Our target is a protein from Metakinetoplastina that contains a double-stranded DNA-binding domain. The site is mostly helical, with a short loop alongside, and the binder is a nanobody of 124 residues.

Here is the target: MSRVPISEEQAQQMLMKQQAQQDRVDAMNEQREGLLRAFVTAEGRERLKRIEQVKVERAQAVESYIIQSVRQGKLQPPVTDETVREILSQLASQGVEAKSSITFARKRMDDDW

And the starting nanobody: EVQLVESGGGVVQPGGSLRLSCAASGFTISSALMEWVRQAPGKGPEWVSSIFASGPAKLYADSVKGRFTISRDNSKNTLYLQMNSLRPEDTALYYCARGKISLYRDDGDDFDYSSQGTLVTVSS

In silico complex, binder last:
Amino acid sequence: MSRVPISEEQAQQMLMKQQAQQDRVDAMNEQREGLLRAFVTAEGRERLKRIEQVKVERAQAVESYIIQSVRQGKLQPPVTDETVREILSQLASQGVEAKSSITFARKRMDDDW
Amino acid sequence: EVQLVESGGGVVQPGGSLRLSCAASGFTISSALMEWVRQAPGKGPEWVSSIFASGPAKLYADSVKGRFTISRDNSKNTLYLQMNSLRPEDTALYYCARGKISLYRDDGDDFDYSSQGTLVTVSS
């Protein structure tokens, strides 16, 4: 009889699941960064990094808008630092509500296994 | 309450011109990202032009560059689209919209409010 104890098998499966989730997050982050390198000048990306250190949601909203706008043909690469500043200014004039949709797929502790 | 009311559509011959207007109330157009969108029969919405609140930045779809001009009159709180050298493929329902910059693209929209539209028909 050469059966692996069930708890050891469960532990390995949980580690593999956790690694797979992290790999997906890393891949998504790399894709976003790759798109920004392709679409935005170095100066523009540096500005976005500085904003990210202070207001992550604001930086992410601008990045999403840029990526979407380039794909839709609204913006032409390279997106300059001046354009990044204009987009940031527009977002500020919209009234930066702390997102009332706090419903970002809230992280459940069970999922963090 | 935000309202956008557009006008200026009609029937014109190829090569003709029209100016569309979009009167806004409930917000100040000078601080908004404003856009024109069109929808041709049997097709999905097509972005036409945008004007940013800050600076003179204006954006145009390749299909209308050099023929269409977006502008605004802040004293009248009104957005305009001057359409010159019209072609049959410009036939569509044209509507104006207030653009939206958001992490959570609501239902895939680029805007948070839009008007009902004014029909432009270009035919000989």
């Amino acid at each position: 009889m050469s059966r692996v104890p069930i708890s050891e098998e469960q532990a390995q499966q949980m580690l593999m699941k956790q690694q797979a989730q992290q790999d997906r997050v890393d891949a998504m982050n790399e894709q976003r960064e790759g798109l920004l390198r392709a679409f935005v000048t170095a100066e523009g990306r540096e500005r976005l990094k500085r904003i990210e250190q202070v207001k992550v949601e604001r930086a992410q909203a601008v990045e999403s808008y840029i990526i979407q706008s380039v794909r839709q043909g609204k913006l032409q690469p390279p997106v300059t630092d001046e354009t990044v500043r204009e987009i940031l200014s527009q977002l500020a004039s919209q009234g930066v509500e702390a997102k009332s949709s706090i419903t970002f797929a809230r992280k459940r502790m069970d999922d963090d296994w | 309450e935000v309202q956008l009311v557009e006008s200026g559509g009609g029937v014109v011959q190829p090569g003709g011109s029209l100016r569309l207007s979009c009167a806004a109330s409930g917000f100040t157009i000078s601080s908004a990202l404003m856009e024109w969108v069109r929808q041709a029969p049997g097709k999905g919405p097509e972005w036409v032009s945008s004007i940013f609140a800050s600076g003179p930045a204006k954006l145009y779809a390749d299909s209308v560059k050099g023929r269409f001009t977006i502008s605004r009159d802040n004293s009248k709180n009104t957005l305009y689209l001057q359409m010159n050298s019209l072609r049959p493929e410009d036939t569509a329902l044209y509507y104006c919209a207030r653009g939206k910059i958001s992490l959570y693209r609501d239902d895939g929209d680029d805007f948070d409010y839009s008007s009902q539209g004014t029909l432009v028909t270009v035919s000989s």

Numbering is sequential along each chain, with no antibody scheme. Every structure and outcome here reflects a computational model's view of the interface, not a laboratory measurement.

At the start, binder I101 sits among target A61, Y65, I87, Q90 and L91, while binder L33 and F52 also lean on Y65. At the target's loop, binder E35, W47 and D110 engage K74. Each step is compared with the best design so far, which we call the reference.

## Step 1: A53->L

It seems that A53->L, placed in the reference, is unfavorable to predicted binding. Binder A53, in CDR2, makes a backbone hydrogen bond with target Q90. With leucine, the model cannot place the binder reliably. Such a bond needs a close approach, which a larger side chain may obstruct. We keep alanine.

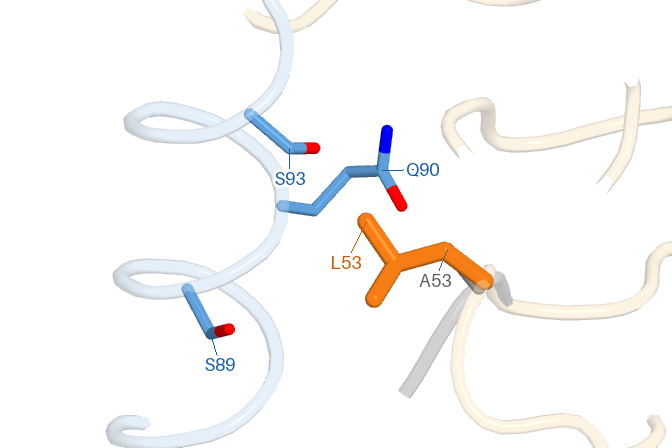
A53->L laid onto the earlier pose, with the old side chain gray, the new one orange, and target S89, Q90 and S93 blue. In every panel, a dashed line is a polar contact in that particular model; the text follows the consensus of the predictions, so the two can differ.

## Step 2: S102->V

With S102->V, the binder is predicted to hold the target much as before. Serine and valine alike only graze target A61 from this CDR3 position. Elsewhere, binder D110 loses its hydrogen bond to target Q68 at no evident cost. The reference stands.

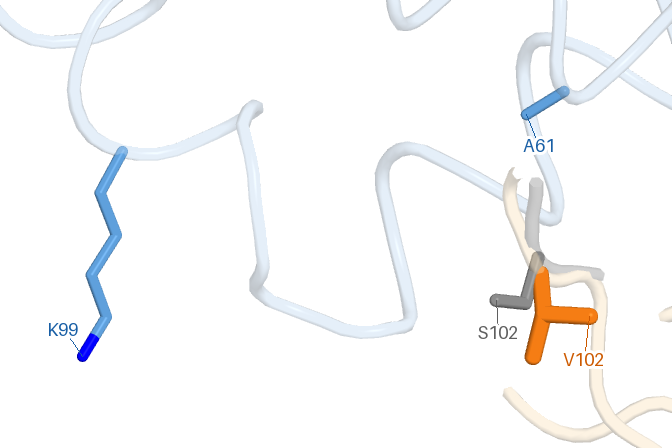
S102->V, with target A61 and K99.

## Step 3: A53->Y

We assess A53->Y, and the modelled binder underperforms the reference. Alanine's backbone bond to target Q90 gives way to an uncertain pose. An aromatic ring, like leucine, may need more room than this helix face offers, and we set it aside.

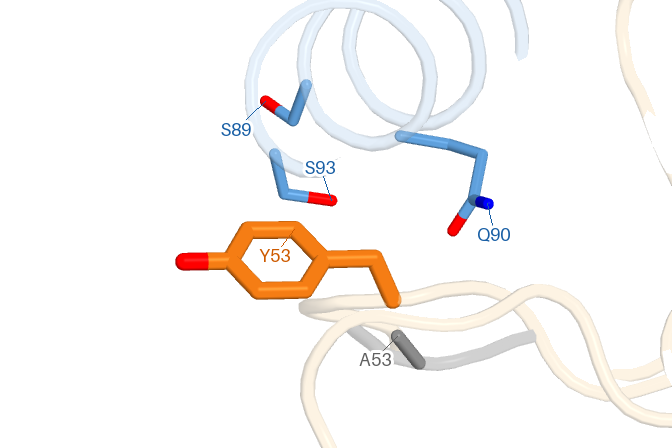
A53->Y, with target S89, Q90 and S93.

## Step 4: A32->Y

Per the model, A32->Y probably lowers affinity. Binder A32, in CDR1, just brushes target Q90, and the tyrosine variant finds no convincing placement. A light contact need not mean spare room, so crowding is a plausible cause. Alanine stays.

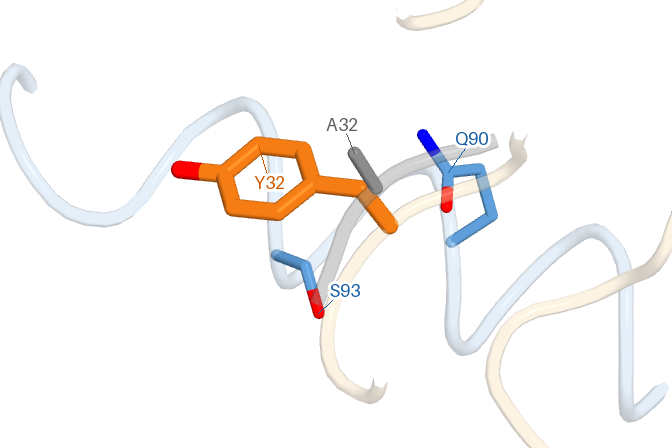
A32->Y, with target Q90 and S93.

## Step 5: L59->D

One would expect the L59->D variant to bind more weakly than the reference. Binder L59, on the strand leaving CDR2, rests against target L75. Aspartate yields no dependable pose, presumably because a short, charged side chain is a poor partner for leucine. We retain L59.

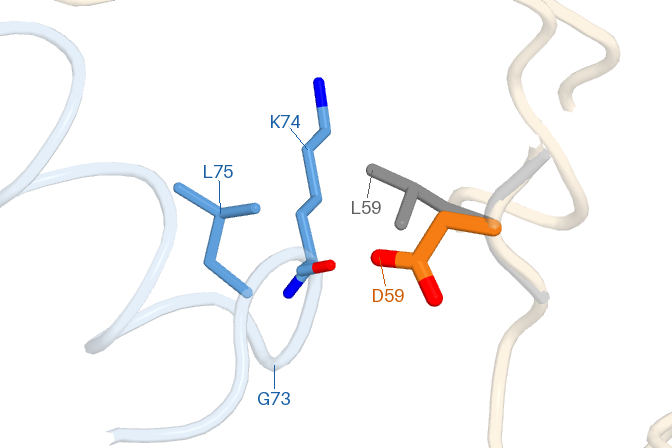
L59->D laid onto the earlier pose, with target G73, K74 and L75.

## Step 6: A53->T

The computed affinity of the A53->T variant comes out behind the reference. The arrangement that lets alanine bond to target Q90 is no longer predicted with confidence. Threonine is modest in size but branches next to the backbone, and even that may be too much. The reference is unchanged.

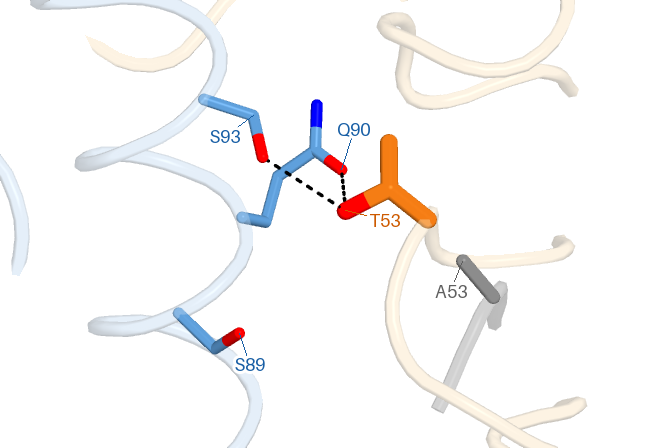
A53->T, with target S89, Q90 and S93.

## Step 7: D110->F

D110->F appears to work against binding in the model. Binder D110, in CDR3, forms hydrogen bonds with target Q68 and Q72 and a salt bridge with K74. Phenylalanine's side chain can offer neither interaction, which may be why its pose is unresolved. We keep aspartate.

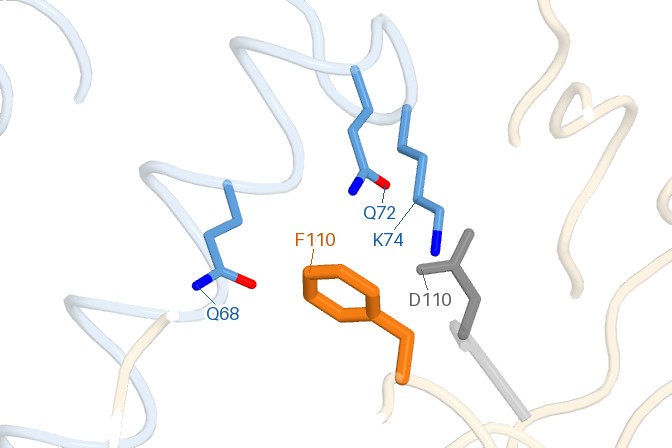
D110->F, with target Q68, Q72 and K74.

## Step 8: R105->T

With R105->T, predicted binding stays about where it was. Neither residue keeps a consistent hold on the target from this CDR3 position. Binder D110 gives up its hydrogen bond to target Q72, suggesting that this bond is dispensable. The mutation is not carried forward.

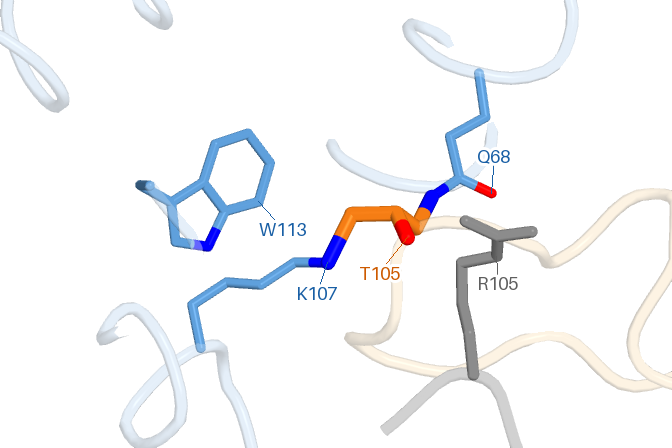
R105->T, with the old binder laid onto the new pose, and target Q68, K107 and W113.

## Step 9: Y104->T

We assess Y104->T, and the modelled binder performs like the reference. Neither the ring nor its smaller replacement has a lasting partner on the target. Binder L59 picks up contact with target K74, without apparent benefit, so tyrosine remains.

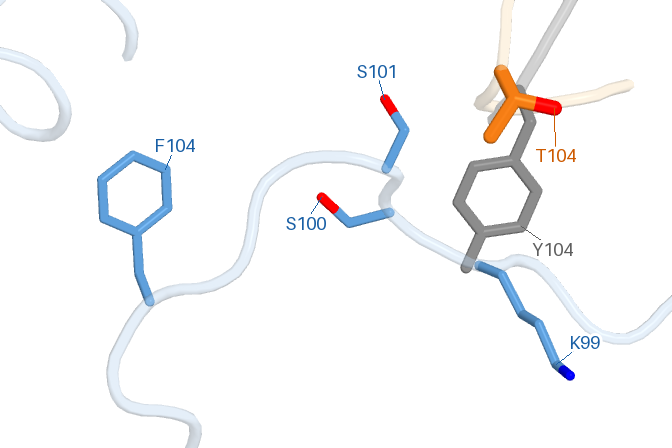
Y104->T, with target K99, S100, S101 and F104.

## Step 10: P56->R

Per the model, P56->R probably boosts affinity by a large margin. Proline at this CDR2 position has no stable contact, whereas arginine forms a salt bridge with target E86. Its neighbours join in: binder S54 gains a hydrogen bond to E86, and binder A57 settles against the same glutamate.

There are losses too. Binder L103 leaves target A61, and binder D110 loses its hydrogen bonds to target Q68 and Q72. The likely reading is that the new cluster outweighs them, with a long, positive side chain suiting an acidic spot. Removing proline might also let the loop adjust, though this step cannot separate the two effects. This variant becomes the reference.

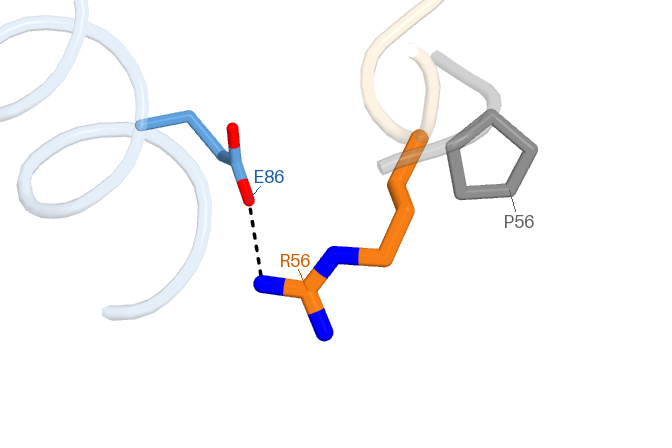
P56->R, with target E86.

## Step 11: A53->T alongside R56

One would expect A53->T, made in the new reference, to weaken binding greatly. Once again alanine has its backbone bond to target Q90, and threonine leaves the pose in doubt. R56 apparently cannot compensate for a poor fit nearby, so A53 stays.

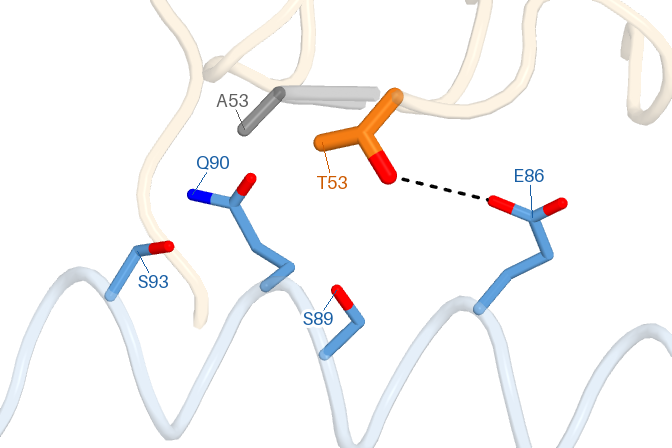
A53->T, with target E86, S89, Q90 and S93.

## Step 12: A57->L

The predicted affinity of the A57->L variant comes out ahead of the reference. Both residues lie against target E86, so no new partner explains the gain. Leucine may simply cover more of the glutamate's nonpolar stem. The reference now carries both R56 and L57.

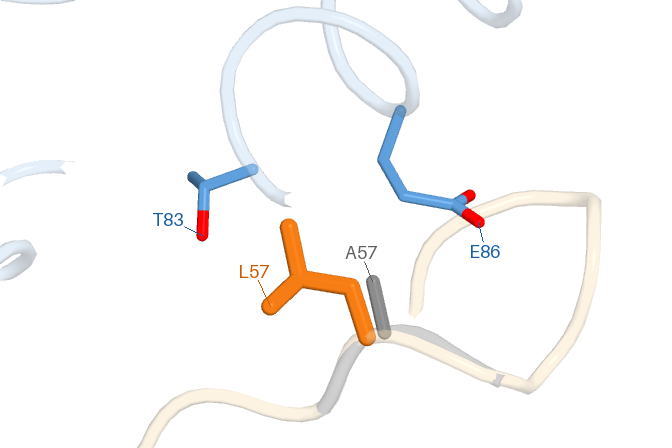
A57->L, with target T83 and E86.

## Step 13: S102->Y

It seems that S102->Y is inconsequential for predicted binding. The binder shifts on the target, yet tyrosine, like serine, only skims target A61. The added ring apparently finds little to do, and we keep serine.

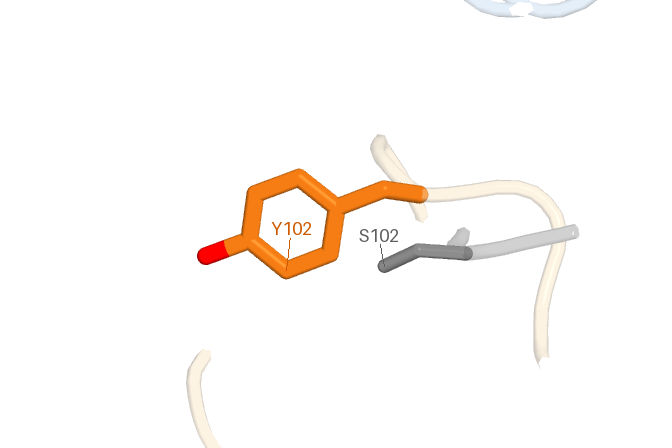
S102->Y, with no target residue near enough to draw.

## Step 14: R105->G

With R105->G, the model suggests the binder may well bind as before. The pose moves, but glycine, like arginine, has no regular contact with the target. Even removing the side chain seems to matter little. The reference holds.

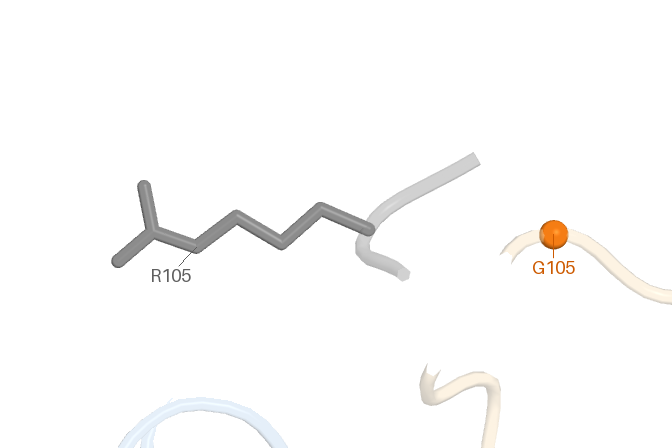
R105->G, with the old binder laid onto the new pose and no target residue near enough to draw.

## Step 15: R105->K

We assess R105->K, and predicted binding roughly matches the reference. Lysine preserves the positive charge and, like arginine, finds no steady partner on the target. Arginine stays.

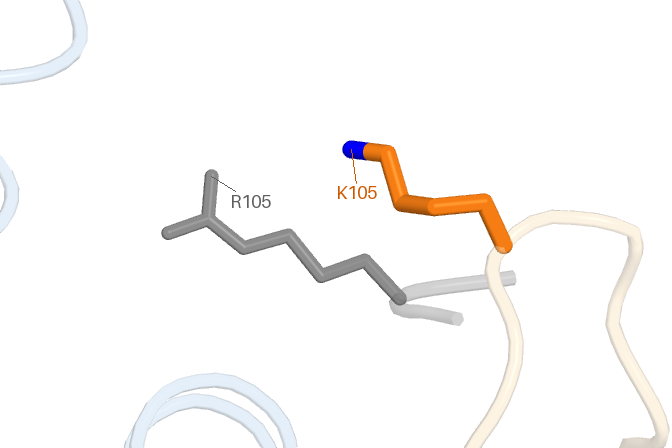
R105->K, with the old binder laid onto the new pose and no target residue within drawing range.

## Step 16: R105->S

Per the model, R105->S probably leaves affinity about the same. Serine lightly touches target Q68, where arginine has no persistent contact, and binder L103 gains packing against target Q60 and A61. Extra contacts do not always improve a prediction, and the mutation is not adopted.

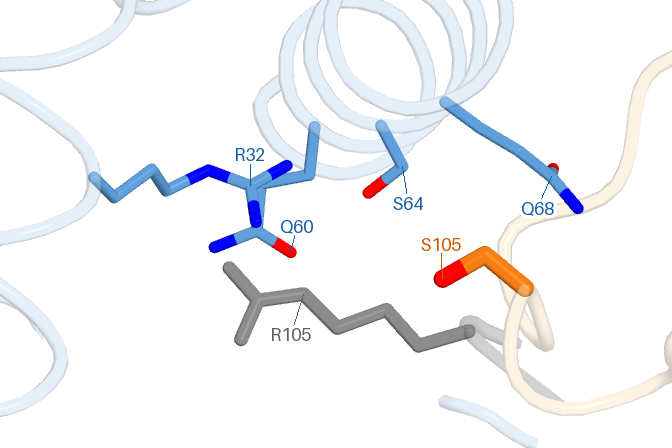
R105->S, with target R32, Q60, S64 and Q68.

## What this target asks of a binder

The best design overall comes from step 12 and combines P56->R with A57->L. Its predicted binding is far better than that of the start, and its interface is modelled with moderate confidence.

Here is its sequence: EVQLVESGGGVVQPGGSLRLSCAASGFTISSALMEWVRQAPGKGPEWVSSIFASGRLKLYADSVKGRFTISRDNSKNTLYLQMNSLRPEDTALYYCARGKISLYRDDGDDFDYSSQGTLVTVSS

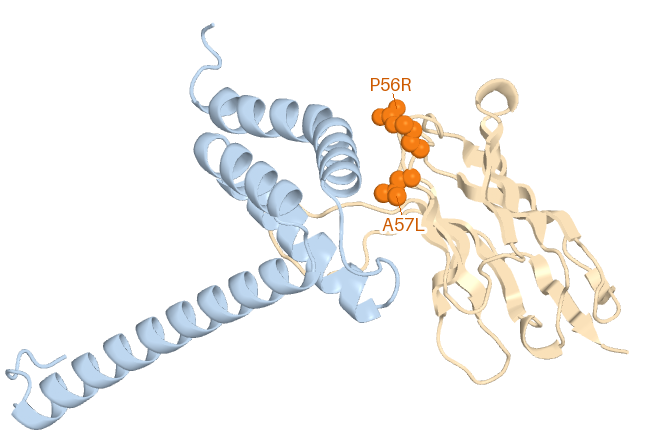
The whole final complex, with the target pale blue, the binder pale orange, and the changed side chains R56 and L57 as orange spheres.

The predictions favor a hydrophobic centre against the target's helices. Binder I101 and F52 share target Y65, I87 and Q90, flanked by binder L33 on Q90 and L103 on L91. Backbone hydrogen bonds link binder S31, A53 and I101 to target S93, Q90 and Q94, respectively. Of these positions only 53 is varied here, so the case for the others rests on modelled contacts alone.

Around target E86, the predictions favor a positive arginine at binder 56 and a nonpolar leucine at 57, supported by a hydrogen bond from S54. At the loop, binder E35 and W47 hold target K74, and binder L59 gives target L75 a hydrophobic partner. Aspartate is preferred to phenylalanine at binder 110 in the starting design, although its contacts do not persist in the final one.

Binder positions 102, 104 and 105 tolerate the substitutions tried and gain nothing clear from them. What the predictions disfavor is aspartate at 59, a bulky ring at 32, and each larger residue tried at 53. Where those two alanines approach target Q90, they favor keeping the side chains small.